The target is an acyl-CoA thioesterase domain-containing protein from Henriciella sp.

Target sequence: MTKDAGLTDSLPDLQIKAPGDAVAKLPEGADESVLSALIIRAMQAHADSLAEARQARTVSVSLDMTGKPFAGGEVSLRSKVDRQTRTIIFMGGELCVQGDVIQKATAIFRLTEAG

Starting antibody Fv, numbered sequentially along each chain: VH: QVQLQQSGAELVKPGASVKLSCTPSGFKPKSIVVQWVKQRPEQGLEWIGRIYIQYNDEKYDPKFQGKATITADTSSNTAYLQLSSLTSEDTAVYYCASGDNKGYDDGDLGYWGQGTTVTVSS VL: DIEMTQSPSSLGVSVGEKVTMSCKSSQNLRDEYDDDIGLAWYQQKPGQSPKLLIYWADTRASGVPDRFTGTGSGTDFTLTISSVKAEDLAVYYCQQGFSGVPTFGAGTKLELK

Co-folded model of the target and the binder:
Amino acid sequence: MTKDAGLTDSLPDLQIKAPGDAVAKLPEGADESVLSALIIRAMQAHADSLAEARQARTVSVSLDMTGKPFAGGEVSLRSKVDRQTRTIIFMGGELCVQGDVIQKATAIFRLTEAG
Amino acid sequence: QVQLQQSGAELVKPGASVKLSCTPSGFKPKSIVVQWVKQRPEQGLEWIGRIYIQYNDEKYDPKFQGKATITADTSSNTAYLQLSSLTSEDTAVYYCASGDNKGYDDGDLGYWGQGTTVTVSS
Amino acid sequence: DIEMTQSPSSLGVSVGEKVTMSCKSSQNLRDEYDDDIGLAWYQQKPGQSPKLLIYWADTRASGVPDRFTGTGSGTDFTLTISSVKAEDLAVYYCQQGFSGVPTFGAGTKLELK
Repeated sequence: MTKDAGLTDSLPDLQIKAPGDAVAKLPEGADESVLSALIIRAMQAHADSLAEARQARTVSVSLDMTGKPFAGGEVSLRSKVDRQTRTIIFMGGELCVQGDVIQKATAIFRLTEAG
Repeated sequence: QVQLQQSGAELVKPGASVKLSCTPSGFKPKSIVVQWVKQRPEQGLEWIGRIYIQYNDEKYDPKFQGKATITADTSSNTAYLQLSSLTSEDTAVYYCASGDNKGYDDGDLGYWGQGTTVTVSS
Repeated sequence: DIEMTQSPSSLGVSVGEKVTMSCKSSQNLRDEYDDDIGLAWYQQKPGQSPKLLIYWADTRASGVPDRFTGTGSGTDFTLTISSVKAEDLAVYYCQQGFSGVPTFGAGTKLELK
């Protein structure tokens, strides 16, 4: 996606290992906005895998920084379904750098029929 | 035809562990959720936890953490419930169940296995 | 934890009678994001696995006879059998599927007189 080409060009590639399990390499000097973008993208990918033939549309996202310092290096992004109804996914996520949880997230997705 | 096939009855001694299996078949969705429910003799139903087989995404009722371990093998499409440090309180029928084939509610238990009886006896 | 309270604990009836049983939750089973009420009813006959009867408080599961009706909203729910048959001897459980940790009521045992 290149709609915000300048910012998107500087974002790390997100490697999806499995639904709810993603990694990226964080460049030196990356700030909290980069972390937020990564965990949002990771949670969206997880929700998309659960949606199958439907679409997972974001209803809300809440992000909490833990206050721990971080530097460049490998980033681990983990997410889990808290619960799922016929039309809603409630999801939690964590972003870790070198074993430290740097950011926690919750998200709500609505499942809508494609078309 | 949708089915949940469970492993056979277990007679085990206190302090041992047991591993029960549940194999879904006939389900259309890729993301099969298997839930485990305990029923002690002459008592009601207790939800233990669930797992999305394809994603290894498990969740437990807090009172079963440490007692129950839920896992899955995606290649055999099978979920497992392991019970550790067995006591007489673990004597029960253990059901696996899954959601209605018409939707994605993971709390609606539309399909049930036949149950596996675990008897803990000295 | 959402507590589910069923009453009565047991109920004796004759074939052809109308019966009702109650399920009350400790909190509302509907949120602003989902139109569906997270309340289900199950039937368990002696020696058998539970069977889903009603989901979303009022929707009959496939193959469930018309004599079974679920009603209610908020925290108060009712299962009604309009004309009991001998085959309805069972324990009936309500269950909330609203939270990430589903819970069951203690059950209402239906016995034929």

All structures here are computed, and every gain, loss or tie in binding is a prediction rather than a measurement.

The first step makes VH R50V/D105W, with the starting design as the reference. R50 hydrogen-bonds to the backbone of target V81, while D105 rests against T85 and bonds to the R86 backbone. The variant ranks far lower. It has no reliable pose, so the damage cannot be traced to either substitution.

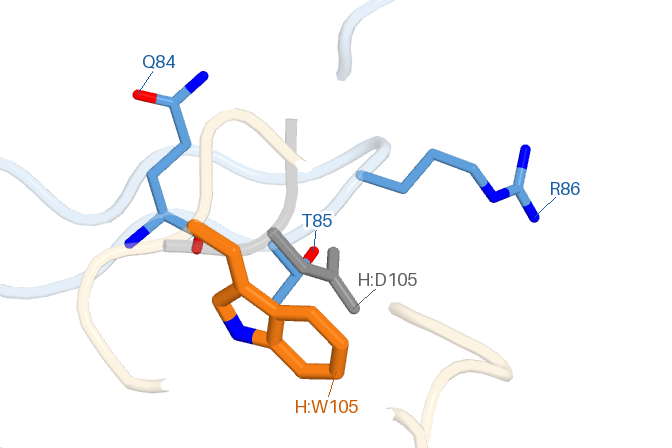
VH D105W near target Q84, T85 and R86, with the old side chain gray, the new one orange and target residues blue. Only one of the repeated predictions is pictured each time, with dashes for its possible hydrogen bonds; a bond that most other predictions lack is treated as absent in the text.

Next comes VH S31N/N101L. S31 hydrogen-bonds to target E52, and N101 makes no lasting contact. The pair ranks higher and becomes the reference. N31 keeps a bond to E52 and reaches the L50 backbone, while L101 grazes R54, Q84 and R86. Elsewhere, VH D57 gains a salt bridge to target K80. The interface looks better connected, though neither substitution can take sole credit.

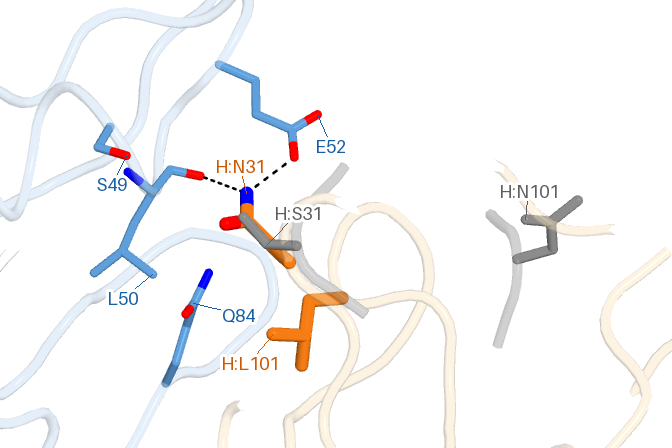
VH S31N/N101L with target S49, L50, E52 and Q84.

VH N31T replaces the asparagine that now touches target L50 and E52. The result is about level, and N31 stays. Threonine bonds to E52 without reaching L50, which suggests that the L50 contact is dispensable at this position.

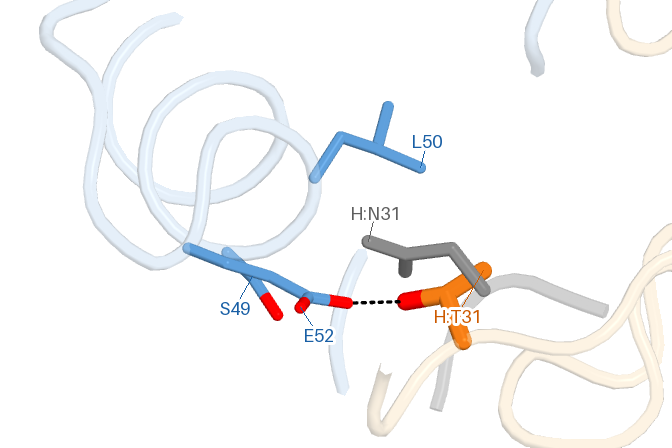
VH N31T with target S49, L50 and E52.

VH L101Y puts an aromatic ring where leucine brushes target R54, Q84 and R86. It is inferior by the score. The tyrosine lies against R86, but VH Y52, Y55 and E58 lose contacts with target L50, S49 and K80, respectively. Accommodating the ring may shift the antibody at the expense of CDR-H2.

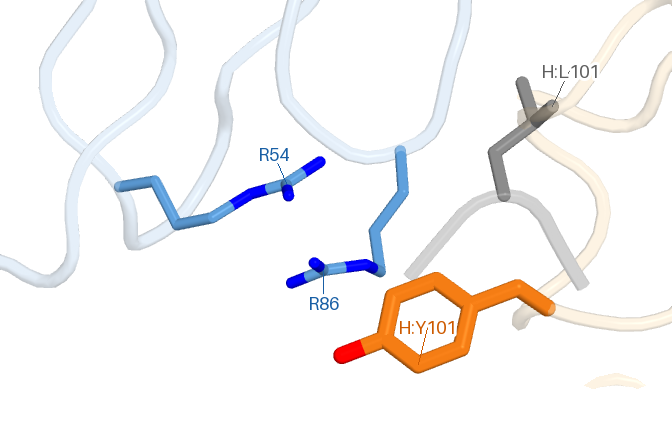
VH L101Y with target R54 and R86, the old binder laid onto the new pose.

The following step combines VH Y104G with VL Y33K. Y104 only skims target T85 and R86, whereas Y33 sits against V59, I88, F90 and I108, and its backbone bonds to R110. This design ranks far lower and yields no trustworthy pose. A charged lysine is a poor match for that hydrophobic patch, but glycine could also loosen CDR-H3, and the effects are not separated.

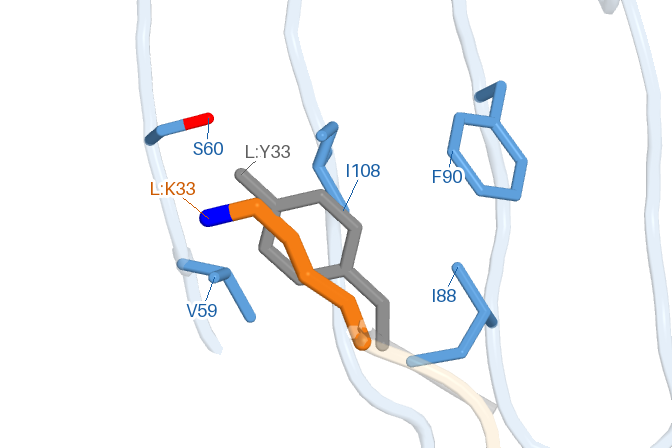
VL Y33K with target V59, S60, I88, F90 and I108.

VH L101D/K102S changes neighbors that both lightly touch target R54 and R86, with L101 also grazing Q84. By the score, the pair is far inferior. Neither new residue holds a contact. VH D100 gains a salt bridge to R86, but VH N31 loses hydrogen bonds to L50 and E52, so a rearranged loop may be disturbing the other side of the interface.

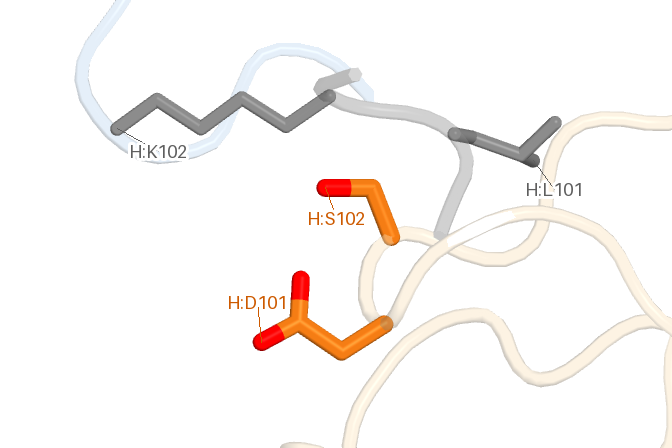
VH L101D/K102S, the old binder laid onto the new pose, with no target residue close enough to draw.

VH D57S/D105E alters a pair of aspartates. D57 forms a salt bridge with target K80 and bonds to the V81 backbone, while D105 touches T85 and R86. The ranking falls a long way, and no dependable pose emerges. Serine cannot supply the charge for K80, and glutamate may be too long at 105; either could be responsible.

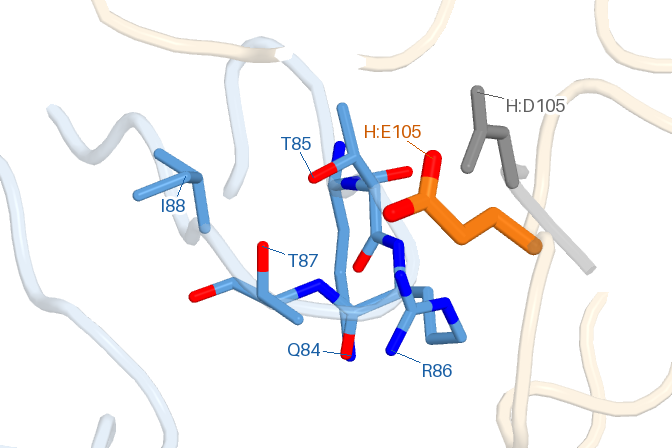
VH D105E with target Q84, T85, R86, T87 and I88, the variant laid onto the earlier design's pose.

VH K102D reverses the charge of a lysine in glancing contact with target R54 and R86. It ranks lower. The aspartate merely brushes R86 and forms no salt bridge, while VH Y52 and Y55 lose contacts with L50 and S49. Nearby arginines are apparently not enough to make an acid useful here.

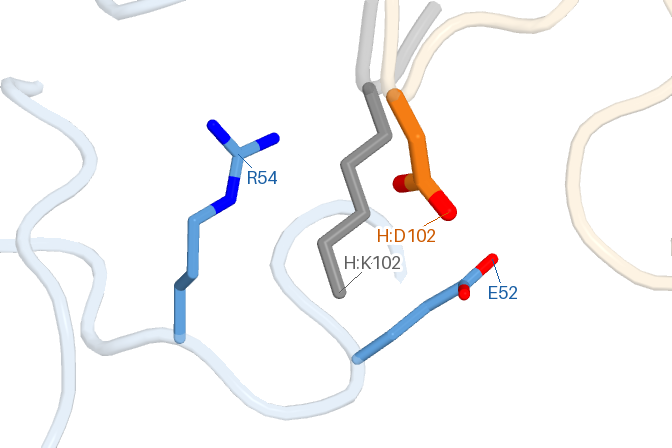
VH K102D with target E52 and R54.

With VH N31Y, a large ring replaces the amide that bonds to target L50 and E52. The reference remains superior by the score. Tyrosine settles against P19, S49 and L50 but gives up the hydrogen bonds, and VH D105 and D106 lose contacts along Q84 to R86. The added bulk probably does not repay those losses.

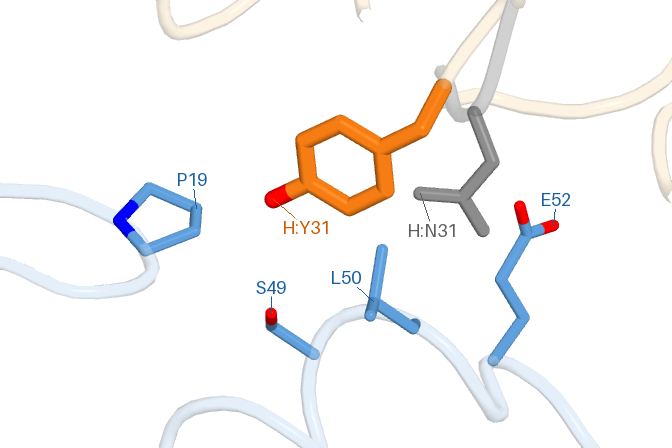
VH N31Y with target P19, S49, L50 and E52.

VL G38H adds a side chain where glycine has no persistent contact with the target. This variant ranks higher and is carried forward as the reference. Histidine hydrogen-bonds to target R83 and nestles against T85, likely filling unused space with a ring that can also make polar contacts.

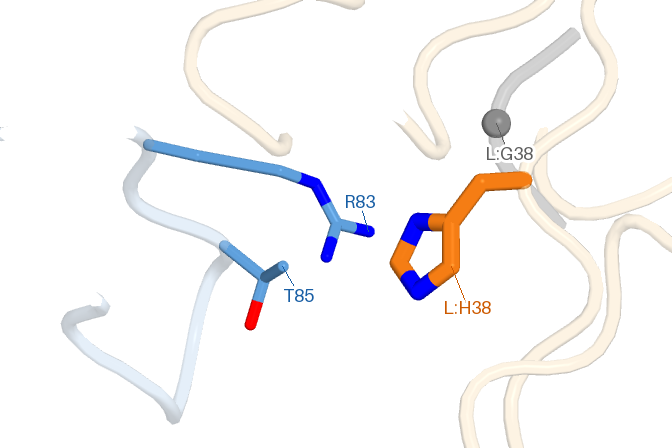
VL G38H with target R83 and T85.

VH K59R swaps the lysine that forms a salt bridge with target D82 and bonds to its backbone. Although the charge is preserved, the design ranks lower. Arginine keeps the backbone bond but loses the salt bridge, and VH Y52 and Y55 lose contacts with L50 and S49. Its broader tip may fit the site less well.

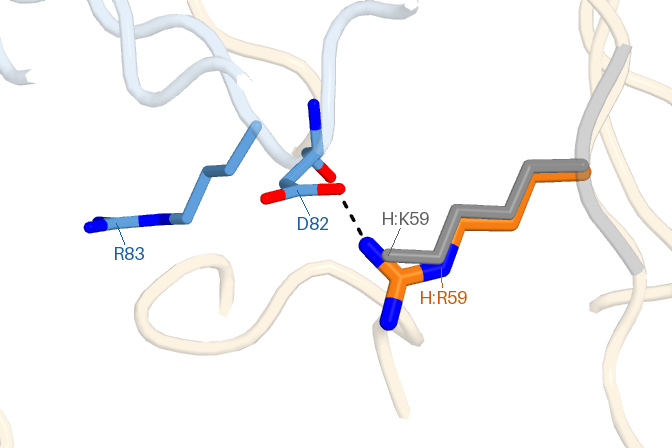
VH K59R with target D82 and R83.

VH N31S/L101N restores the starting residues at these positions while keeping VL H38. N31 is bonded to target L50 and E52, and L101 lightly touches R54, Q84 and R86. The reversion is inferior by the score. S31 only grazes E52, N101 has no stable contact, and VH K30 loses its backbone bond to E52. This supports the earlier pair, again without dividing the credit.

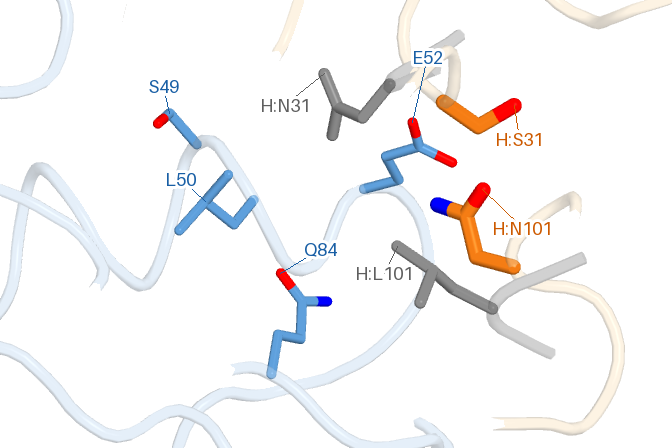
VH N31S/L101N with target S49, L50, E52 and Q84.

VH Y104E and VL F98D introduce acids together. Y104 skims target R86, and F98 bonds to R83 through its own backbone. The combination ranks lower. E104 lies against T85 and R86, and D98 adds a salt bridge to R83, but VH K30, N31 and Y55 lose contacts at E52 and S49. Gains beside the arginines seem to be outweighed by losses farther away.

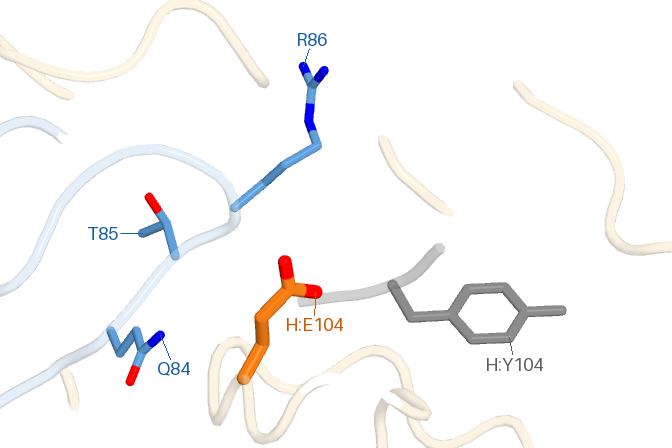
VH Y104E with target Q84, T85 and R86, the old binder laid onto the new pose.

VL F98L changes the same phenylalanine alone, again with a backbone bond to target R83 at stake. The ranking is essentially unchanged, so F98 is retained. Leucine keeps the bond, as expected for a contact made by the main chain.

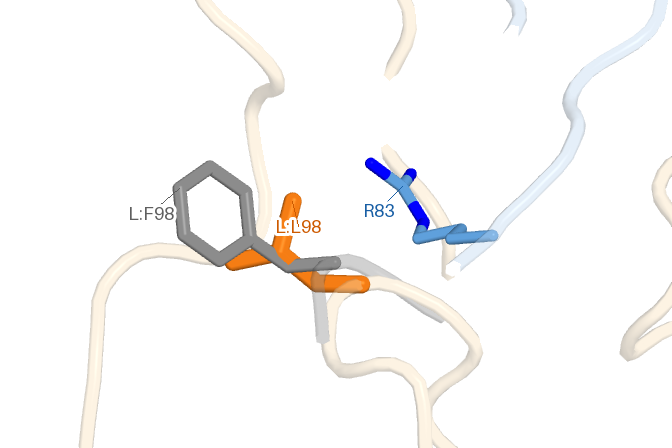
VL F98L with target R83.

VH D105S shortens and neutralizes the residue that rests on target T85 and bonds to the R86 backbone. It is superior by the score and becomes the reference. Serine keeps the T85 contact and gives up the bond, while VH D108 gains a salt bridge to R86. A bond to the L50 backbone also passes from VH N31 to Y55. The smaller residue may let CDR-H3 settle with a better-placed acid facing R86.

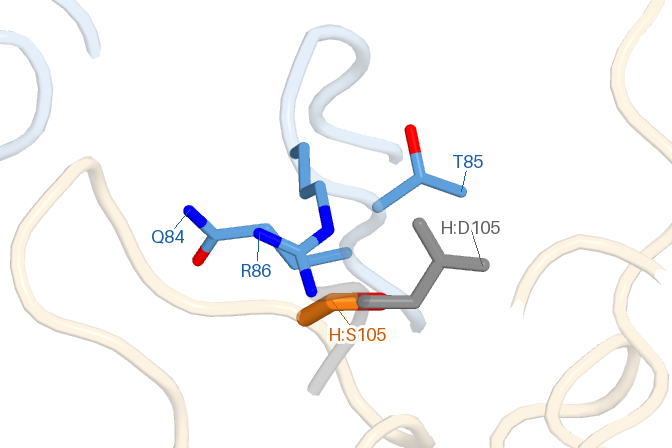
VH D105S with target Q84, T85 and R86.

VL D34R reverses the charge of an aspartate that bonds to target T85 and touches I88. It ranks lower. The arginine finds no steady partner, and VH D108 loses R86, although VL E32 and D36 gain salt bridges to R83 and R86. A long, positive side chain probably sits poorly beside this arginine-rich stretch.

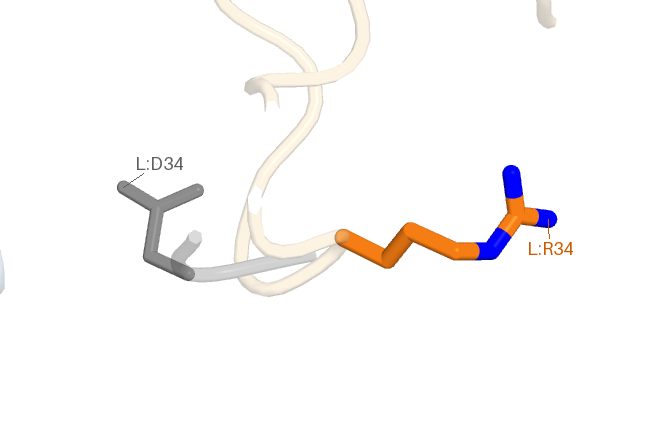
VL D34R, the old binder laid onto the new pose, with no target residue close enough to draw.

The best design overall carries VH S31N/N101L/D105S and VL G38H. It ranks far higher than the starting design, and its interface is predicted with confidence.

Final sequence: VH: QVQLQQSGAELVKPGASVKLSCTPSGFKPKNIVVQWVKQRPEQGLEWIGRIYIQYNDEKYDPKFQGKATITADTSSNTAYLQLSSLTSEDTAVYYCASGDLKGYSDGDLGYWGQGTTVTVSS VL: DIEMTQSPSSLGVSVGEKVTMSCKSSQNLRDEYDDDIHLAWYQQKPGQSPKLLIYWADTRASGVPDRFTGTGSGTDFTLTISSVKAEDLAVYYCQQGFSGVPTFGAGTKLELK

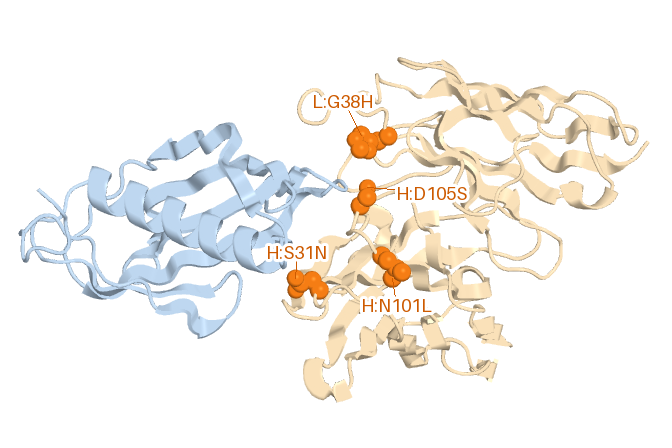
The whole final complex, with the target pale blue, the binder pale orange and side chains that differ from the start as orange spheres.

The predictions favor a binder that follows the target from K80 to R86 with well-placed polar groups. VH D57 and VL D31 supply acids for K80 and R83, and VH D100 and D108 do so for R86. VH R50 and D106 bond to the target backbone. Near T85, the preferred residues are a small serine at VH 105, histidine at VL 38 and aspartate at VL 34. Lysine is favored over arginine at VH 59, opposite D82.

Aromatic rings hold the flanks in the model: VL Y33 covers V59, I88, F90 and I108, while VH Y52 and Y55 meet L50 and its surroundings. VH 31 suits a compact hydrogen-bonding residue, asparagine or threonine, facing E52, and VL 98 accepts phenylalanine or leucine.

The computed rankings argue against tyrosine at VH 31 or 101, arginine at VL 34, and acids added simply because target arginines are close. A new contact tends not to pay when it comes with a weaker hold on S49, L50 and E52.